# Minibinder designs for a flavodoxin-like protein

The target is a flavodoxin-like domain-containing protein from a Clostridiales bacterium.

Target sequence: MKSVLIIYKSKTGFTKKYANWILEDVACNVATFDKVKKEDIDKHNIIVYGAGVHAGLIPGLKKIKKLVNFNDKKVLIFATGAAPNADEIVKPVIENNLADCISKVDFFYFESGINYENMGFFSRGLMKTFSKILNAKKDKTDAEKEMSTMIMTSYDNSKKEYVKPLTELLKEYQGK

Starting binder sequence: LGLFELFDPGDPAFVRAMEDFLREHVKDPEYRRVLRRFLLRWAREGTEASRARFEAAFVDHFASPDS

The two are predicted to dock like this:
Amino acid sequence: MKSVLIIYKSKTGFTKKYANWILEDVACNVATFDKVKKEDIDKHNIIVYGAGVHAGLIPGLKKIKKLVNFNDKKVLIFATGAAPNADEIVKPVIENNLADCISKVDFFYFESGINYENMGFFSRGLMKTFSKILNAKKDKTDAEKEMSTMIMTSYDNSKKEYVKPLTELLKEYQGK
Amino acid sequence: LGLFELFDPGDPAFVRAMEDFLREHVKDPEYRRVLRRFLLRWAREGTEASRARFEAAFVDHFASPDS
Repeated sequence: MKSVLIIYKSKTGFTKKYANWILEDVACNVATFDKVKKEDIDKHNIIVYGAGVHAGLIPGLKKIKKLVNFNDKKVLIFATGAAPNADEIVKPVIENNLADCISKVDFFYFESGINYENMGFFSRGLMKTFSKILNAKKDKTDAEKEMSTMIMTSYDNSKKEYVKPLTELLKEYQGK
Repeated sequence: LGLFELFDPGDPAFVRAMEDFLREHVKDPEYRRVLRRFLLRWAREGTEASRARFEAAFVDHFASPDS
């Protein structure tokens, strides 16, 4: 049976949750991106890399491409992001990150959620920017109403069943 | 969500303010470049789809579930 290593780049977020759901269904070893070493990769036939999208990019992918020979290993990549799994959202992620290797990997996108509680510093900077734009308009009462509607609610749309195409493919590659 | 629903990407003042925001708050030059590219594409196209792409990239960066 071929060995699987899951590498994920996440501390407490949705990417870790998805990695754990995969681990529930498939016999795998696990490493975090910050701790993974080339010798860990060399010991495994199948490499799964997971990360949350940032600015349309898959963080850590450059290091994974350096450490893993995609001609020698079976490589699966999953990305998590707040937006729904729709072509207009996912195709730019593929084009920006995987154009050079898409024929060599299996790629999956998993919808996750938004954690606005982490936006404290960002919220102040964004509110300053929006206030400048809205204050250029002459109606400050409307600007105040528009600012109040920018309060966003955190949510979690992740679902375990989203991993099933990945876990089924992993089992196939393992020789089941 | 429509985080940017209230703003006009055809307004040069909005685009400049957002470029300044990205310069100030996105330290990684590659992330900043990609975010700016999505912003300018939205400004050029002005469609719901182009806004949605910028919003997704922006939210994933600043309100990341993995941050």

All structures and binding outcomes here are computed predictions rather than measurements.

## V34L

Is the V34L design expected to keep, gain or lose binding? It is likely to lose binding.

In the starting binder, V34 of helix 2 rests against the target's L57. Leucine is also hydrophobic but reaches farther, which may spoil the fit, though its placement is too uncertain to tell. The starting binder remains the template, the best design so far, on which the next mutation is made.

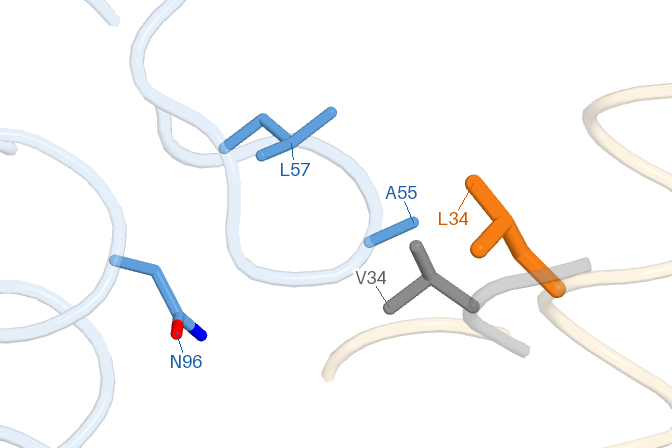
V34L beside target A55, L57 and N96, with the old side chain gray, the new one orange and target residues blue. Here and below, any dashes link polar atoms that lie close in one sampled model; only those that persist from model to model count as bonds in the text.

## A57F

If you try A57F, what outcome would you anticipate? The prediction is an improvement in binding.

The binder's A57, in helix 3, touches only target A55. Phenylalanine keeps that contact and extends to V53, G56, P92 and V93, so its ring probably covers a nonpolar patch that a methyl group cannot span. Elsewhere, binder L3 gains target L126 and M152, while target F122 exchanges binder F21 and F58 for H25. A57F joins the template.

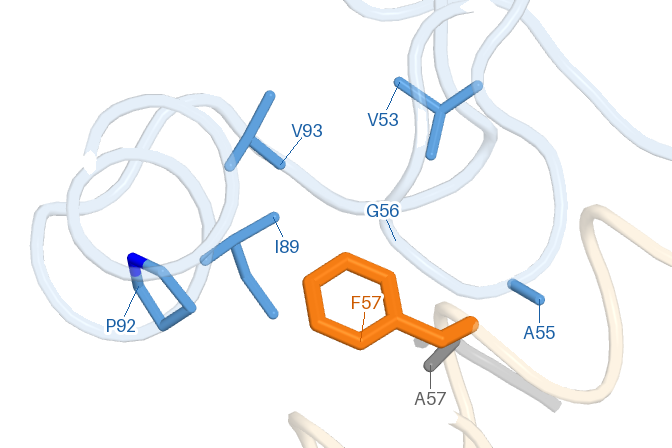
A57F among target V53, A55, G56, P92 and V93.

## V34W

What is the net effect of V34W on predicted binding? It is a large net loss.

Tryptophan replaces the valine that meets target L57, and the complex can no longer be modelled with confidence. As with leucine, the extra bulk may not fit. The template keeps V34.

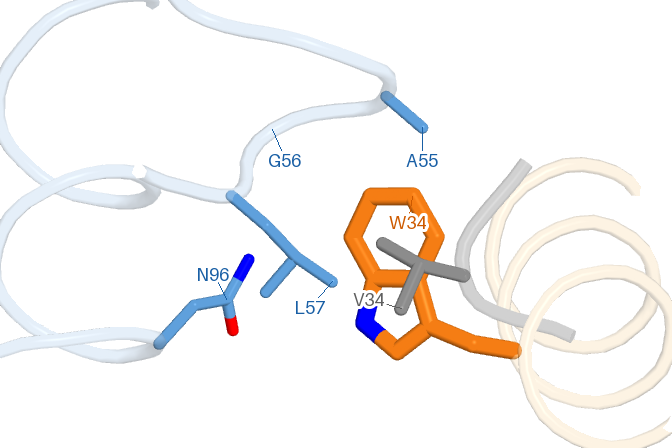
V34W near target A55, G56 and L57, overlaid on the template's pose.

## F7L

True or false: F7L and the template are predicted to bind about equally? False; the variant is expected to bind far worse.

F7, in the binder's N-terminal loop, lies against a hydrophobic cluster of target F130, I133, L134 and M150. The leucine variant has no reliable pose, perhaps because a smaller, nonaromatic side chain cannot bridge that cluster. F7 stays.

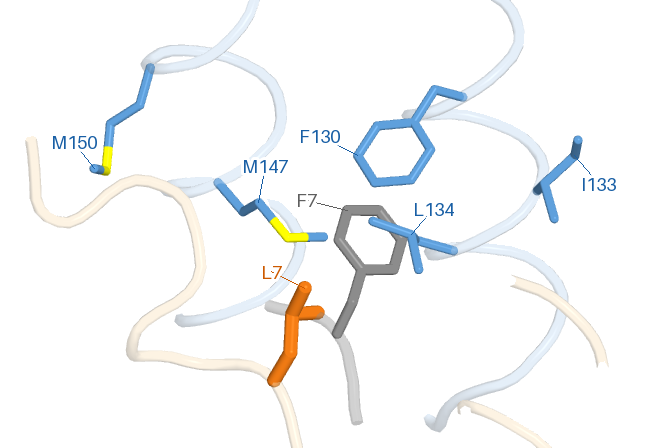
F7L beside target F130, I133, L134 and M150.

## F57T/D66H

Should F57T/D66H keep, gain or lose binding? The predicted loss is large.

Binder F57 covers the patch around target A55 and P92. D66, in the C-terminal loop, hydrogen-bonds to target S10 and T15 and to the backbone of G13 and T15. Threonine offers less nonpolar surface, and histidine lacks a carboxylate to accept those bonds. No dependable pose emerges, and either mutation could be responsible. Neither is kept.

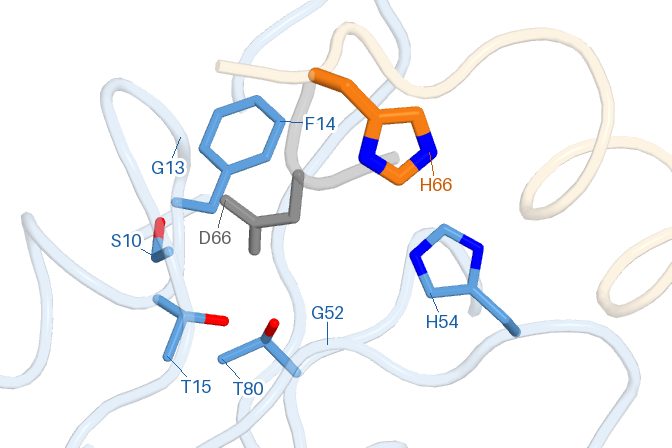
D66H near target S10, G13, F14 and T15, overlaid on the template's pose.

## Y31Q/F58Y

What would you anticipate from Y31Q/F58Y? Predicted binding declines.

In binder helix 2, Y31 spans target H54, A55 and L57, whereas glutamine reaches only A55. In helix 3, tyrosine preserves F58's contact with target L126. The binder's N-terminal loop also loses contacts with target L126, E146 and M150. Removing the ring at 31 is a plausible cause, but the pair cannot be separated. The template is unchanged.

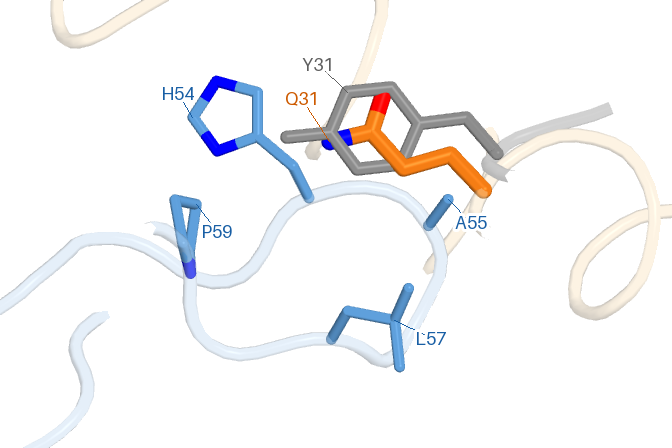
Y31Q beside target H54, A55 and L57.

## A63Q

What net effect does A63Q have? The models indicate a large loss of binding.

Binder A63, late in helix 3, touches target Y116 and M119 and forms a backbone-to-backbone hydrogen bond with N115. Such a close approach may leave no room for glutamine, although the variant's pose is too doubtful to confirm a clash. Alanine stays.

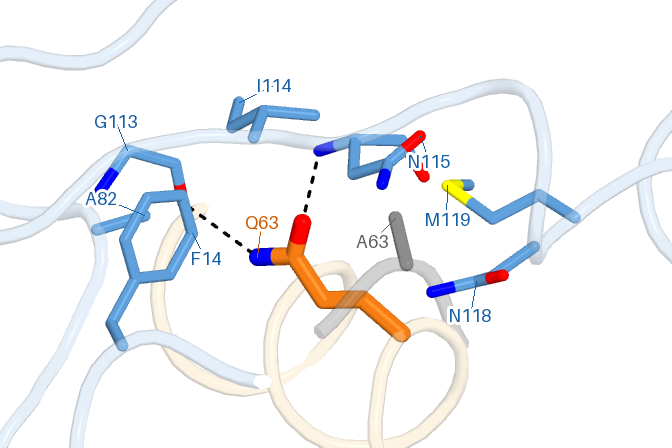
A63Q near target I114, N115 and M119.

## V34T

True or false: V34T is expected to bind about as well as the template? False; it is predicted to bind far worse.

Threonine resembles valine in shape but puts a hydroxyl where a methyl was, and the model finds no convincing pose. Together with the leucine and tryptophan results, this suggests that the spot beside target L57 needs a side chain both compact and nonpolar. V34 remains.

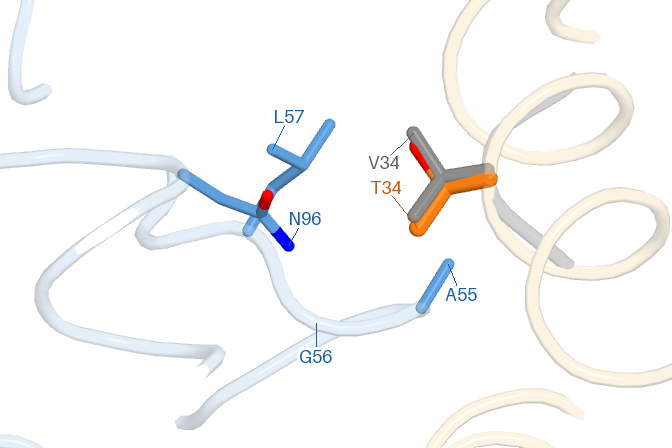
V34T near target A55, G56 and L57, overlaid on the template's pose.

## F58L

Will F58L keep, gain or lose predicted binding? It is likely to lose a great deal.

Binder F58 leans on target L126. Tyrosine held that contact, albeit in a design that fared worse, while leucine leaves the complex unresolved. An aromatic ring may be needed to reach the target or to support the binder's own fold. The template retains F58.

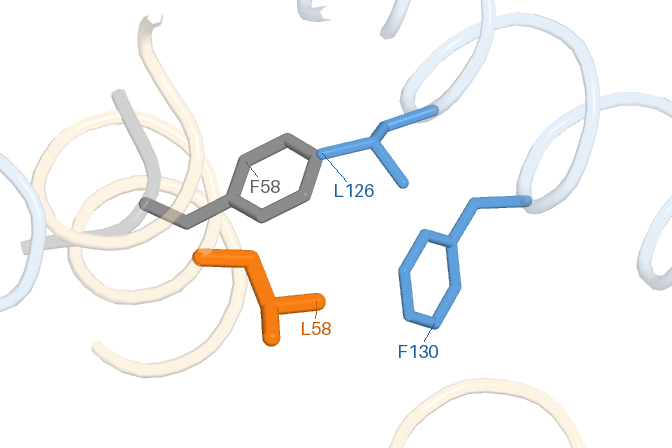
F58L beside target L126 and F130.

## L1Y

If you try L1Y, what do you expect for binding? A steep decline is predicted.

The binder's first residue has no consistent contact with the target, yet tyrosine here leaves the binder without a trustworthy placement. The contacts do not explain this result. L1Y is dropped.

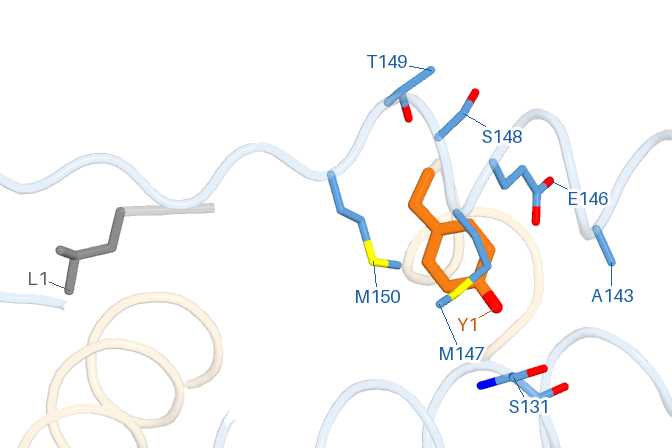
L1Y near target E146, M147 and M150, overlaid on the template's pose.

## R53I/D60M

What is the net effect of R53I/D60M? It is a net loss in predicted binding.

Both positions lie in binder helix 3. R53 hydrogen-bonds to the backbone of target E88 and touches P92; isoleucine merely touches E88. D60 hydrogen-bonds to the backbone of target A82 and meets V53 and G81; methionine keeps those neighbors and reaches A83, but forms no such bond. Binder D66 also loses its bond to the backbone of target G13. Added nonpolar contact apparently fails to repay the lost hydrogen bonds, and neither mutation is kept.

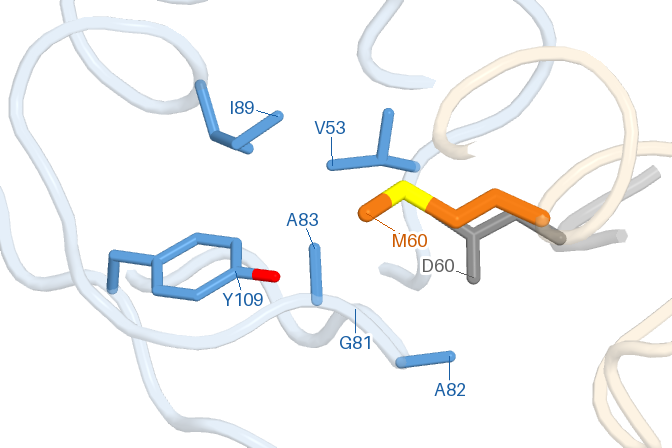
D60M among target V53, G81, A82 and A83.

## D60E

True or false: D60E and the template should bind about equally? False; the variant's predicted binding is far worse.

Glutamate retains the charge but adds a methylene group, and no credible pose results. The binder's bond to the backbone of target A82 may depend on aspartate's shorter reach. D60 stays.

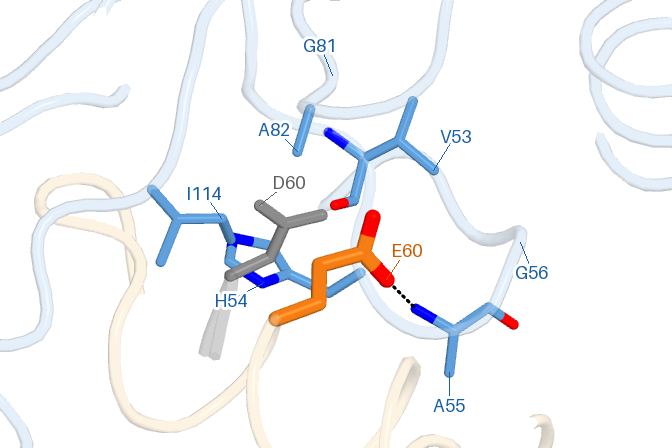
D60E near target V53, G81 and A82.

## F4Y

Is F4Y expected to keep, gain or lose binding? It is likely to lose heavily.

F4, in the binder's N-terminal loop, meets target F130. Tyrosine adds only a hydroxyl, which might be costly to bury there, but the variant's pose is too uncertain to show it. The template keeps F4.

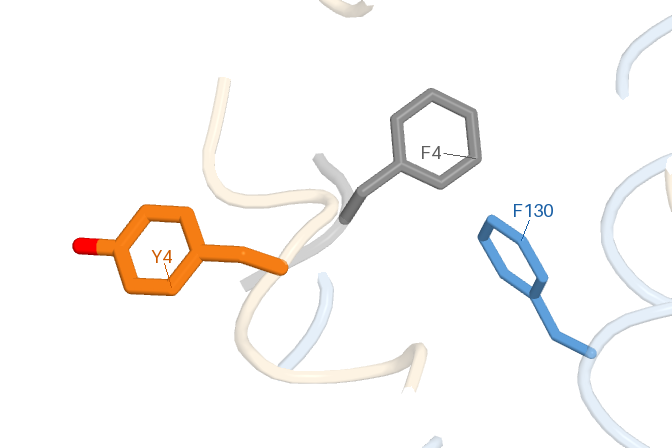
F4Y beside target F130, overlaid on the template's pose.

## L3E

What outcome would you anticipate for L3E? The models point to a decline in binding.

Binder L3 nestles against target L126, F130 and M152, whereas glutamate finds no lasting partner. The pose shifts, and binder F4, L6 and F7 lose contacts with target F130, E146 and M150, respectively. A charge facing this hydrophobic surface probably dislodges the loop. L3E is not carried forward.

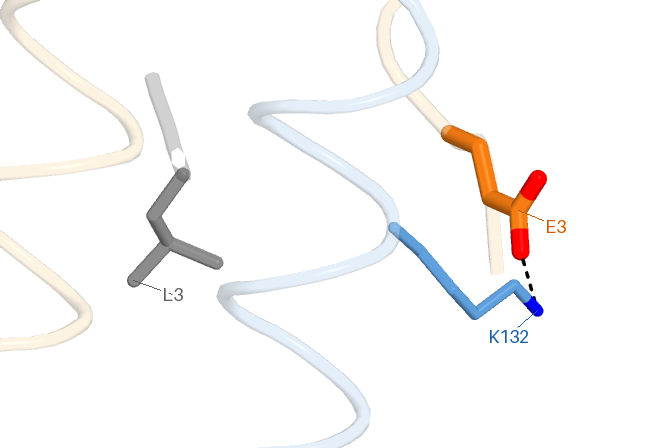
L3E near target K132, with the old binder overlaid on the new pose.

## R53T

What is the net effect of R53T on modelled binding? It is a large net gain.

Like arginine, the binder's threonine hydrogen-bonds to the backbone of target E88 and touches P92, both of which the isoleucine design lacked. Elsewhere, binder F21, H61 and P65 gain target T129, A55 and G13, while binder L6, F57 and F62 lose target M150, V53 and M119. These exchanges do not clearly explain the gain, though a shorter, less flexible side chain may make the same bond at lower cost. R53T enters the template.

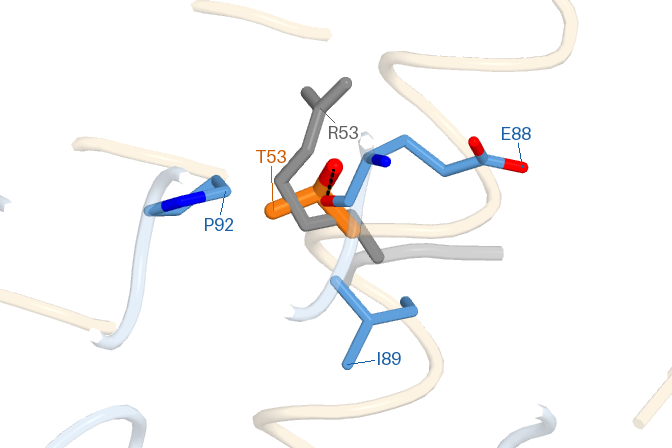
R53T beside target E88, I89 and P92.

## L3M/A52R

True or false: L3M/A52R is predicted to bind about as well as the template? False; it is expected to bind better.

Binder L3 now touches target F130, M150 and M152. Methionine keeps only M152 but adds a backbone hydrogen bond with T149. In helix 3, A52 only grazes target E88 and I89, whereas the long, positive arginine forms a salt bridge with E88. Binder A49 also comes to touch E88. Either mutation may contribute, and both join the template.

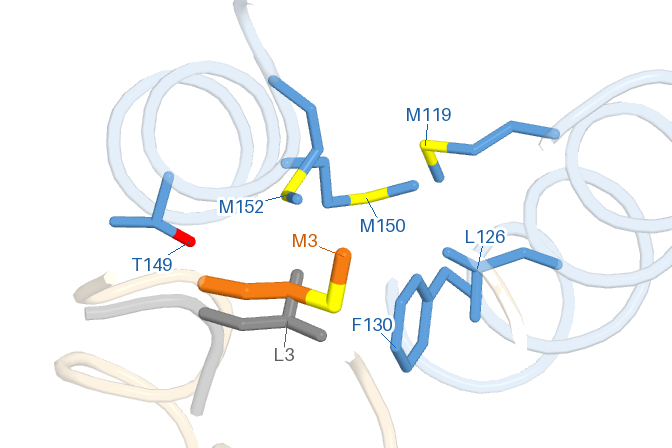
L3M near target T149, M150 and M152.

## R52G/H61R

Should R52G/H61R keep, gain or lose binding? It is predicted to lose a great deal.

Glycine at binder position 52 removes the salt bridge to target E88 and only brushes I89, while binder A49 loses E88 too. Arginine at 61 touches target A55, as histidine does. The missing salt bridge and glycine's tendency to loosen helices are plausible causes, but H61R may share the blame. Neither mutation is kept.

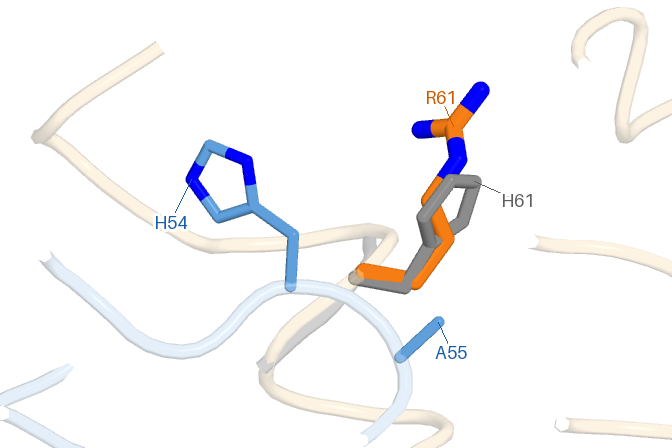
H61R beside target H54 and A55.

## What the predictions favor

The best design overall carries L3M/A52R/R53T/A57F. It is predicted to bind far better than the starting binder, with a confidently modelled interface.

Final binder sequence: LGMFELFDPGDPAFVRAMEDFLREHVKDPEYRRVLRRFLLRWAREGTEASRRTFEAFFVDHFASPDS

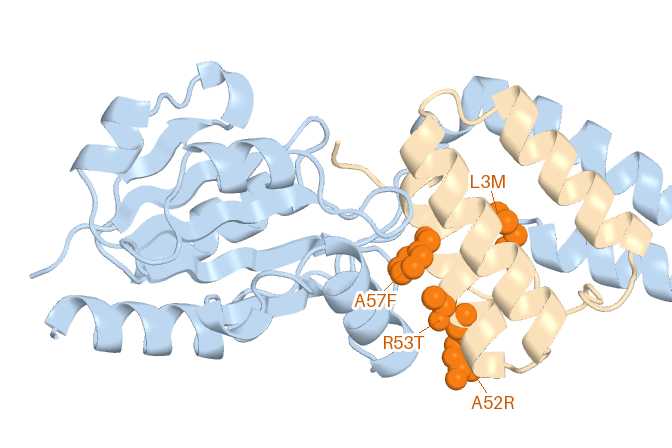
The final complex, with the target pale blue, the binder pale orange and the side chains that differ from the start as orange spheres.

The predictions favor hydrophobic coverage of two target regions. Around target A55, L57 and P92, that means a large ring at binder position 57, compact valine at 34 and probably tyrosine at 31. Along the target surface running from F122 and F130 to M150 and M152, it means phenylalanines at binder positions 4, 7 and 58 and a nonpolar residue at 3.

The favored polar contacts appear to need the right reach: binder T53 to the backbone of target E88, and binder D60 to that of A82. Binder R52, paired with target E88, and D66, bonded to the target's S10–T15 segment, also look useful, although neither was changed alone. Small alanine suits binder position 63, where the backbones meet.

The models argue against extra bulk at binder positions 34 and 63, hydroxyls at 4 and 34, a negative charge at 3, tyrosine at 1 and the loss of rings at 7 and 58. Even conservative swaps such as D60E can carry a large predicted cost.